Side chains at the interface between a nanobody and a GIY-YIG domain

A glutamate in a loop of the target, a bacterial GIY-YIG domain-containing protein, offered its charged side chain to CDR2 of the starting nanobody. Elsewhere in the site lay a helix bearing leucines, glutamines and an arginine. All structures here were computed, and every change in binding reflects a model's assessment of the predicted interface rather than a measurement.

Target sequence: MCYVYVLQSEKDRGLYIGFTANLRRRLAEHQQGVSISTKSRRPWRLIYYEAYLEKLDAEGREKFLKSGAGRTFLKKQLRNHFELFPLTPRDLT

Starting nanobody sequence: QVQLQESGGGLVQAGGSLRLSCAASGRGASYYPYGWFRQAPGKEREFVAAINGSGSYTKYVDSVKGRFTISRDNSKNTVYLEMNSLKPEDTAVYYCGASVVFFLGVTEVDGYDYWGQGTQVTVSS

Predicted structure:
Amino acid sequence: MCYVYVLQSEKDRGLYIGFTANLRRRLAEHQQGVSISTKSRRPWRLIYYEAYLEKLDAEGREKFLKSGAGRTFLKKQLRNHFELFPLTPRDLT
Amino acid sequence: QVQLQESGGGLVQAGGSLRLSCAASGRGASYYPYGWFRQAPGKEREFVAAINGSGSYTKYVDSVKGRFTISRDNSKNTVYLEMNSLKPEDTAVYYCGASVVFFLGVTEVDGYDYWGQGTQVTVSS
């Protein structure tokens, strides 16, 4: 099982999109400051994930979610969440 | 690998106040969201209050709104529950929980990965 996941920073309200075979372990690493790319933006909240049997399908979905079309999808899908926890303007680009 | 210990419980008369503390230790403890739950004899553990990692979002069960305040001090890795205007129905063992990622909602017992041993609060009429 391969996971594509979306985190929202509680510090700057921006997103981080990642891919992992072990979702709970990877999310704990982000909160513990193991990952240099996410350490300075802690705390993090998981707001969305998808699970795929095939790694290539998960990798393709990660690429899509990182695109402008993927960000538009996330804004629509998670509209009620973003009403409470607004995105930063910079994650809209 | 987070350890939690509650303190500050006791016996108090109705209308009184108590402050519970939840001391947390372990890597990342200052970034985790926390919740307070309580369990009266013969009942299931129920949600009381929650606070997110930054402290910017709090949630309360309706029966305690305006009387209880959850807060945190990340320099001490401690979460607090200030309880005012206590009622006999607030009598319970109070537990603090920590969640690494909140896979479930903040009000769900199953959304919390680590638990303390609990502290007894008894409110006499």

Residues are numbered sequentially along each chain, not by an antibody scheme. Each mutant was made from, and compared with, the best design up to that point, called the current lead.

The first mutant was Tyr31Phe + Tyr57Arg + Asp113Met, and on this prediction it made binding much weaker. In the starting binder, Tyr31 had rested against the target's Arg42 and Pro43, Tyr57 against its Phe85, and Asp113 had formed a salt bridge with its Arg24. The mutant could not be placed reliably on the target. Losing a hydroxyl, an aromatic ring or a charge pair could each have contributed.

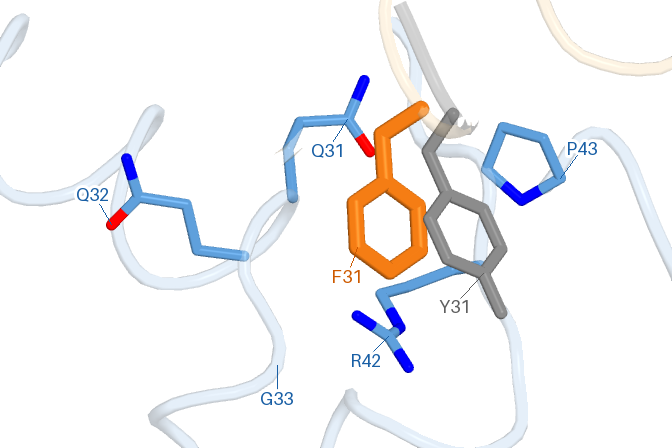
Tyr31Phe laid onto the earlier pose near target Gln31, Arg42 and Pro43, with the old side chain gray, the new one orange and the target's residues blue. Here and below, any dashes link polar atoms that lie close in one sampled model; the description keeps to bonds found in a majority of the models.

Per the model, Ser30Asn + Val101Ile + Asp110Glu probably enhanced recognition of the target. In CDR3, Val101 had touched only target Leu27, whereas isoleucine, larger by a methylene group, also reached Gln31, Trp44, Arg45 and Leu46. Binder position 30 had no stable contact before or after, and Glu110 merely grazed target Arg24. The binder's Tyr31 gained a backbone hydrogen bond to target Gln31, while its Arg27 lost one to the backbone of target Gln32. Fuller packing by isoleucine seemed the likeliest explanation, although that swap was not tested alone. This mutant became the current lead.

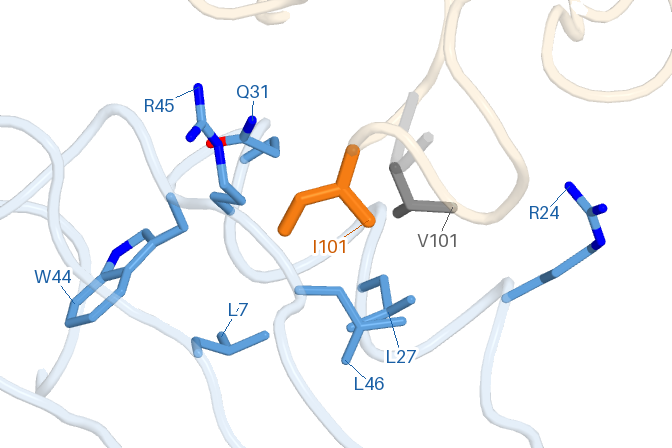
Val101Ile with target Leu27, Gln31, Trp44, Arg45 and Leu46.

Ile101Met + Phe103Leu + Asp113Glu appeared highly detrimental to predicted binding. Near Ile101 in CDR3, Phe103 had lain against target Leu23, Arg24, Leu27, Leu46 and Tyr49, a largely hydrophobic patch suited to a broad ring. No dependable pose emerged for the mutant. Each swap looked conservative, but together they removed a branched shape and a ring and lengthened the acid that paired with target Arg24, suggesting that shape mattered as well as chemical class.

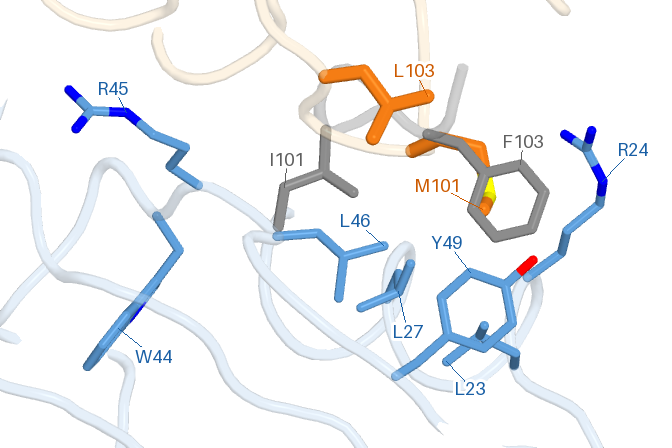
Ile101Met and Phe103Leu with target Leu23, Leu27, Trp44, Leu46 and Tyr49.

Tyr31Asn + Tyr57Asn + Ile101Tyr, applied to the current lead, yielded a far looser binder in the model. Small amides replaced the rings that had covered target Arg42, Pro43 and Phe85, and a bulky phenol replaced the isoleucine beside target Leu27 and Trp44. With the new arrangement uncertain, lost packing and crowding were both plausible causes.

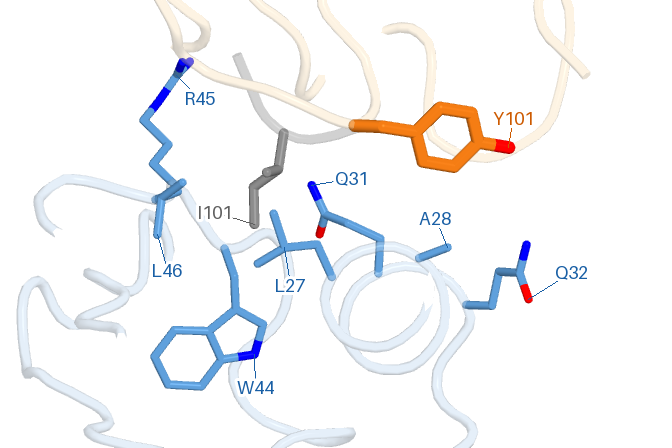
Ile101Tyr with target Leu27, Gln31, Trp44 and Leu46.

The single swap Glu110Tyr was predicted to make binding weaker. This CDR3 glutamate had only brushed target Arg24, and the tyrosine mutant had no reliable placement. So faint a contact explained little, though the acid may have supplied some longer-range attraction to the arginine.

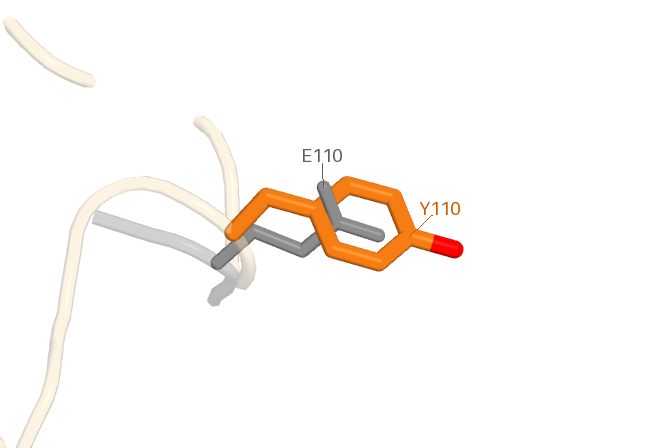
Glu110Tyr, with no target residue close enough to be drawn.

According to the model, Gly28Ala + Asn52Ser probably impaired recognition. Gly28 in CDR1 had scarcely met target Gln31, while Asn52 in CDR2 had hydrogen-bonded to target Glu10 and packed against it. The model settled on no trustworthy complex, so the cost could not be assigned to either swap.

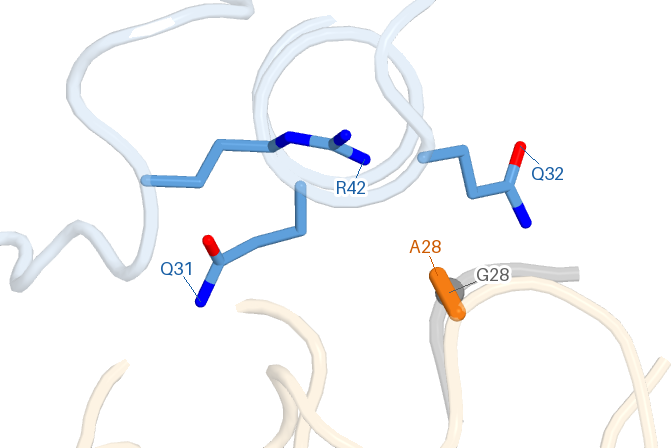
Gly28Ala with target Gln31, Gln32 and Arg42.

Tyr31Lys + Ser54Thr + Phe103Ala appeared very damaging to modelled binding. Lysine brought a positive charge where tyrosine had leaned on target Arg42, threonine added a methyl group where serine had hydrogen-bonded to target Glu10, and alanine left little to cover the target's leucine patch. Any of these could have hurt, and the mutant's own contacts could not be established.

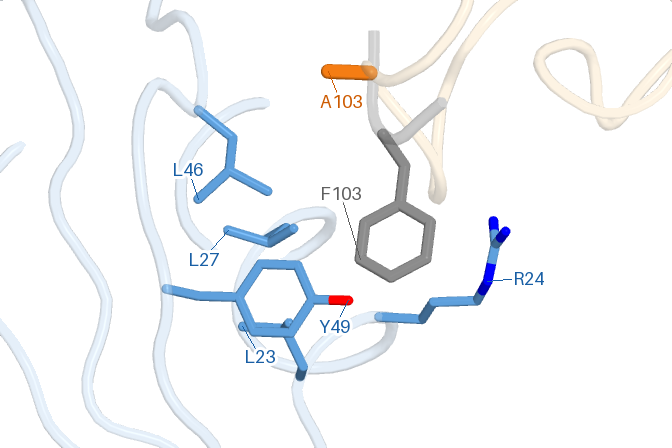
Phe103Ala laid onto the earlier pose, with target Leu23, Arg24, Leu27, Leu46 and Tyr49.

Arg27Ile + Asn52Tyr + Gly53Lys gave what was expected to be a much looser binder. Arg27 of CDR1 had touched target Gln32, and the binder's Asn52 and the backbone of its Gly53 had hydrogen-bonded to target Glu10. No convincing pose remained. Large side chains may have been hard to fit where CDR2 approached the glutamate so closely.

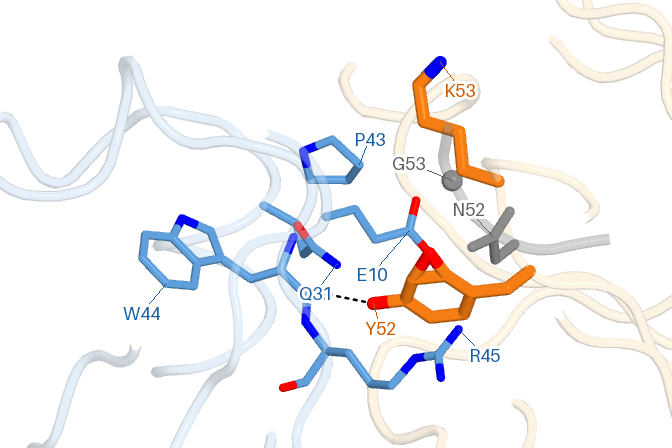
Asn52Tyr and Gly53Lys with target Glu10, Pro43, Trp44 and Arg45.

On this prediction, Arg27Ser + Asp113Leu weakened binding. Serine shortened the side chain that had reached target Gln32, and leucine could not form a salt bridge with target Arg24. The mutant's position on the target was unresolved, so the missing charge pair was a reasonable suspect but not an isolated cause.

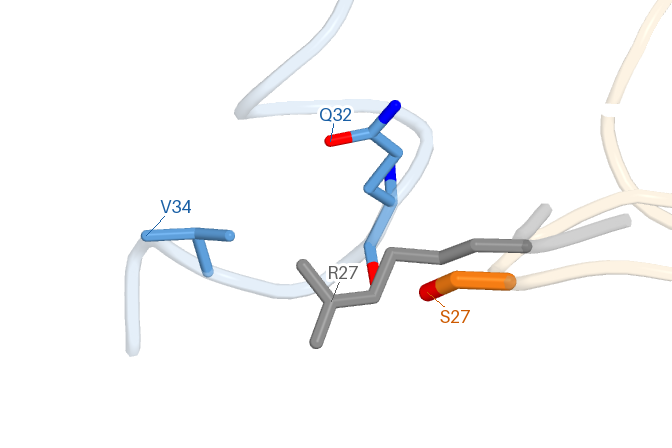
Arg27Ser with target Gln32 and Val34.

Asn52Ser + Phe102Trp, per the model, probably improved recognition. Serine kept a hydrogen bond to target Glu10 but gave up asparagine's packing. In CDR3, Phe102 had made no lasting contact, whereas tryptophan lay against target Arg45 and formed a backbone-to-backbone hydrogen bond with target Leu46. Meanwhile the binder's Phe103 drew away from target Leu23 and Arg24. An indole offers arginine a broad surface, which may have helped, but neither swap was tried alone. Both were carried forward. Asn52Ser had now fared differently with different partners, a warning against judging one swap from a combination.

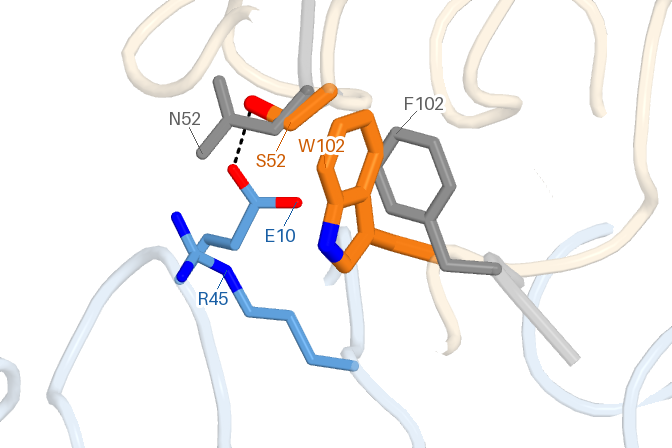
Asn52Ser and Phe102Trp with target Glu10 and Arg45.

Tyr31Gly appeared severely detrimental to computed binding. The tyrosine had packed against target Arg42 and Pro43 and made a backbone hydrogen bond to target Gln31, while glycine only skimmed Gln31 and Pro43. The effect spread to CDR3, where Trp102 lost its backbone bond to target Leu46, although Phe103 gained contact with target Tyr49. This lone swap suggested that the ring helped seat more than its own loop.

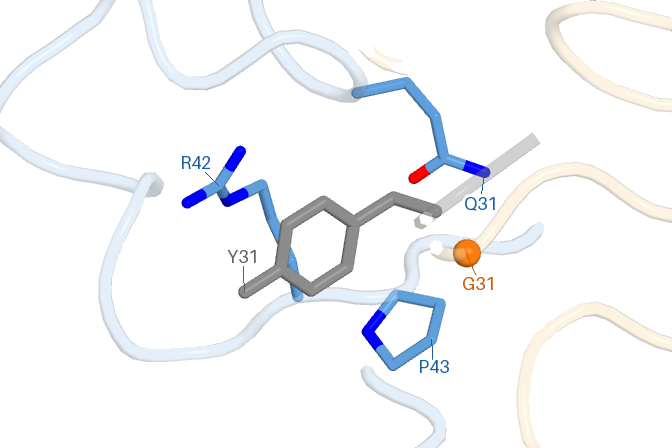
Tyr31Gly with target Gln31, Arg42 and Pro43.

Applied to the current lead, Gly53Ala + Ile101Leu + Trp102Phe yielded a far looser predicted binder. Binder position 53 exchanged its backbone hydrogen bond to target Glu10 for contact with Pro43. Leucine met target Arg24 instead of isoleucine's partners, Leu27, Gln31, Trp44, Arg45 and Leu46, and the restored Phe102 again found no steady partner. New packing between binder Tyr31 and target Gln31 evidently did not offset these losses.

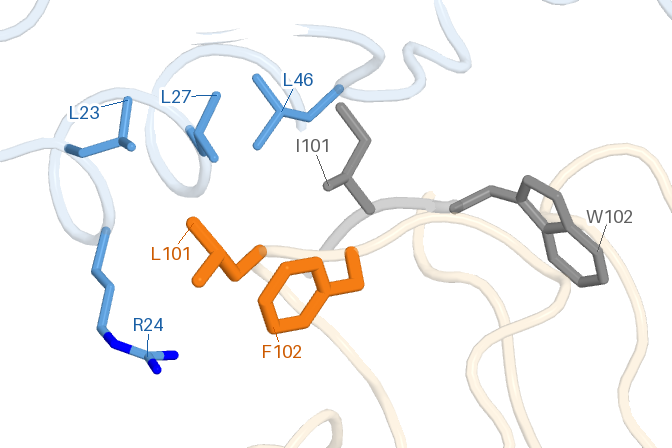
Ile101Leu and Trp102Phe, with the old binder laid onto the new pose beside target Leu23, Arg24, Leu27 and Leu46.

Tyr31Arg was predicted to make binding much weaker. Tyrosine's fit against target Arg42 and Pro43 gave way to a complex too uncertain to interpret. Repulsion from this basic target loop was plausible, but since uncharged glycine had also fared poorly, loss of the ring was the simpler shared explanation.

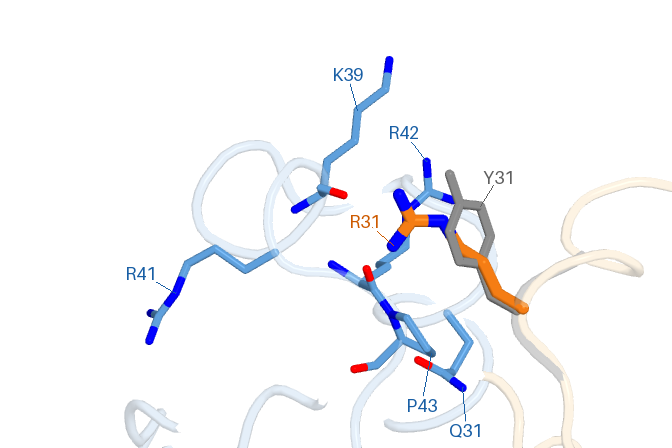
Tyr31Arg laid onto the earlier pose, with target Lys39, Arg41, Arg42 and Pro43.

In the model's assessment, Tyr32Val + Phe103Trp probably impaired recognition greatly. Tyr32 in CDR1 had packed against target Gln31 and hydrogen-bonded to Gln32, and the current lead's Phe103 had rested on target Leu46. The mutant lacked a credible pose. Valine's side chain cannot hydrogen-bond, and tryptophan may have been too large for the patch, but the two effects could not be separated.

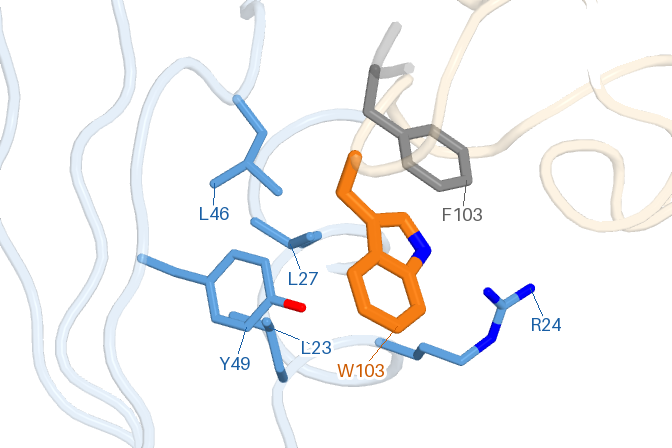
Phe103Trp with target Leu23, Arg24, Leu27, Leu46 and Tyr49.

Ser99Tyr appeared strongly harmful to predicted binding. This CDR3 serine had made only glancing contact with target Arg24, and the mutant could not be positioned with confidence. The contacts did not explain so large a loss, though a ring might have crowded the base of the loop.

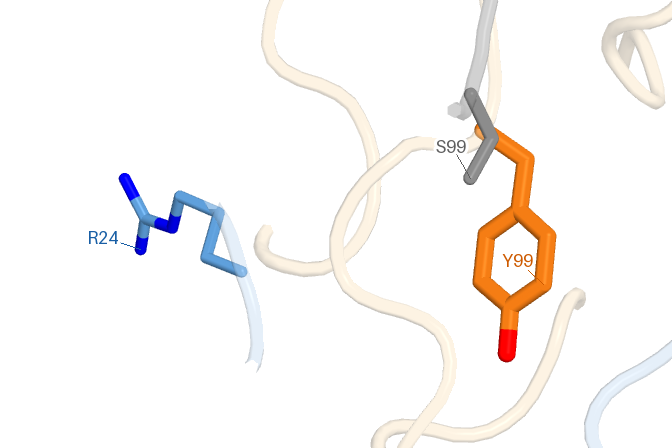
Ser99Tyr with target Arg24.

Ser52Asp + Ser54Gly + Asp113His produced a much looser binder by computation. Both serines had hydrogen-bonded to target Glu10, and Asp113 had paired with target Arg24. The new contacts were indeterminate, but an acid facing an acid, a missing hydroxyl and the loss of arginine's countercharge were all likely liabilities.

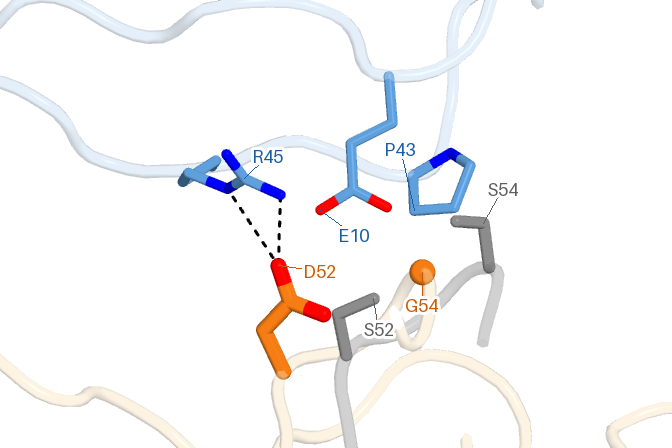
Ser54Gly and Ser52Asp with target Glu10, Pro43 and Arg45.

On this prediction, Val109Pro made binding stronger. Neither residue at this CDR3 position held a steady contact with the target. Elsewhere, binder Ser56 gained a hydrogen bond to target Glu10, and binder Val100 gained packing against target Gln31 and Gln32. The binder's Arg27, Ile101 and Trp102 lost their packing against target Gln32, Leu46 and Arg45, respectively. Proline restricts the backbone, so it may have acted indirectly by favoring a loop shape that fitted better. The mutant became the current lead.

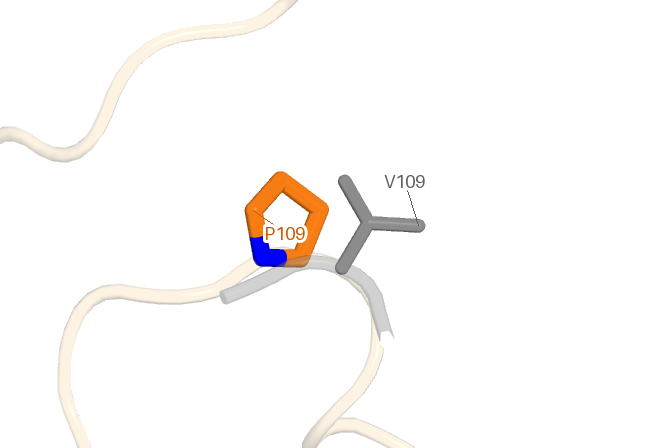
Val109Pro, with no target residue near enough to be drawn.

Per the model, Arg27Val + Ile101Val probably impaired recognition by a wide margin. Binder Val27 touched target Gln32, which the arginine had ceased to do, but Val101 kept only target Leu27 and lost Trp44 and Arg45. The binder's Tyr57 also parted from target Arg45, and its Val100 from target Gln32. This mirrored the earlier gain with isoleucine, although both comparisons included other swaps.

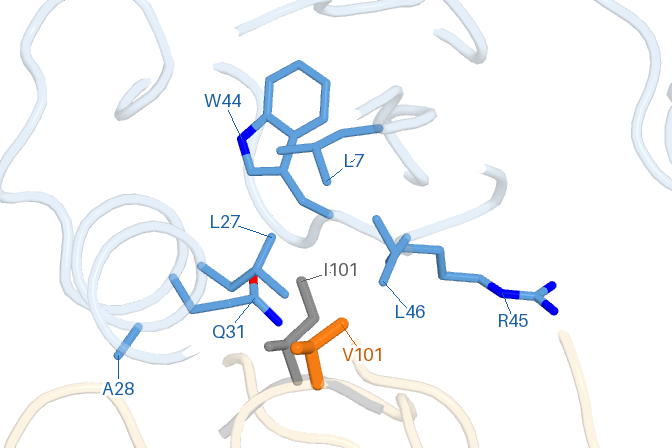
Ile101Val with target Leu27, Trp44, Arg45 and Leu46.

The best design overall was the Val109Pro mutant, which carried Ser30Asn + Asn52Ser + Val101Ile + Phe102Trp + Val109Pro + Asp110Glu relative to the start. Its interface was modelled with confidence, and its predicted binding was far better than that of the starting nanobody.

Final sequence: QVQLQESGGGLVQAGGSLRLSCAASGRGANYYPYGWFRQAPGKEREFVAAISGSGSYTKYVDSVKGRFTISRDNSKNTVYLEMNSLKPEDTAVYYCGASVIWFLGVTEPEGYDYWGQGTQVTVSS

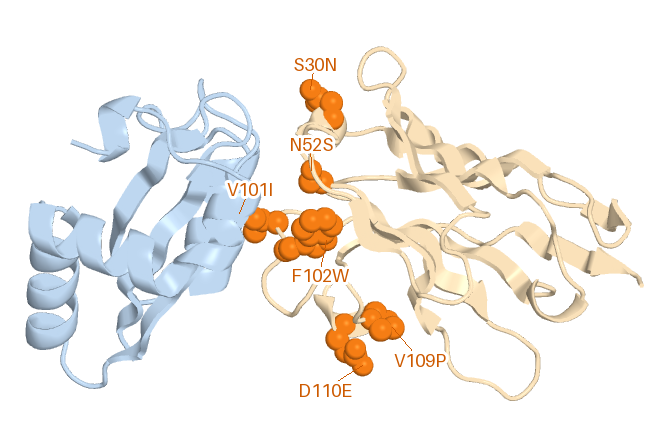
The whole final complex, with the target pale blue, the binder pale orange and the side chains that differ from the start as orange spheres.

Taken together, the predictions favored closely fitted hydrophobic side chains in CDR3: Val100 against target Ala28, Gln31 and Gln32, Ile101 against target Leu27, Trp44 and Arg45, and Phe103 across the target's leucines and Tyr49. The binder's Asp113 supplied the countercharge to target Arg24. Proline was favored at binder position 109 despite lacking a steady contact, while binder Trp102 accompanied a gain but was not among the final contacts.

In the other loops, the predictions favored small residues at binder positions 52, 53, 54 and 56, offering hydroxyls or backbone hydrogen bonds to target Glu10. They also favored tyrosines at binder position 31 against target Arg42 and Pro43, at 32 against the target's helical glutamines, and at 57 against target Arg45 and Phe85, though only Tyr31 was tested alone. Single swaps in the binder argued against glycine or arginine at 31 and tyrosine at 99 or 110. Combined swaps argued, less directly, against bulk or negative charge beside target Glu10, reshaping the binder's Ile101 or Phe103, and replacing its Asp113.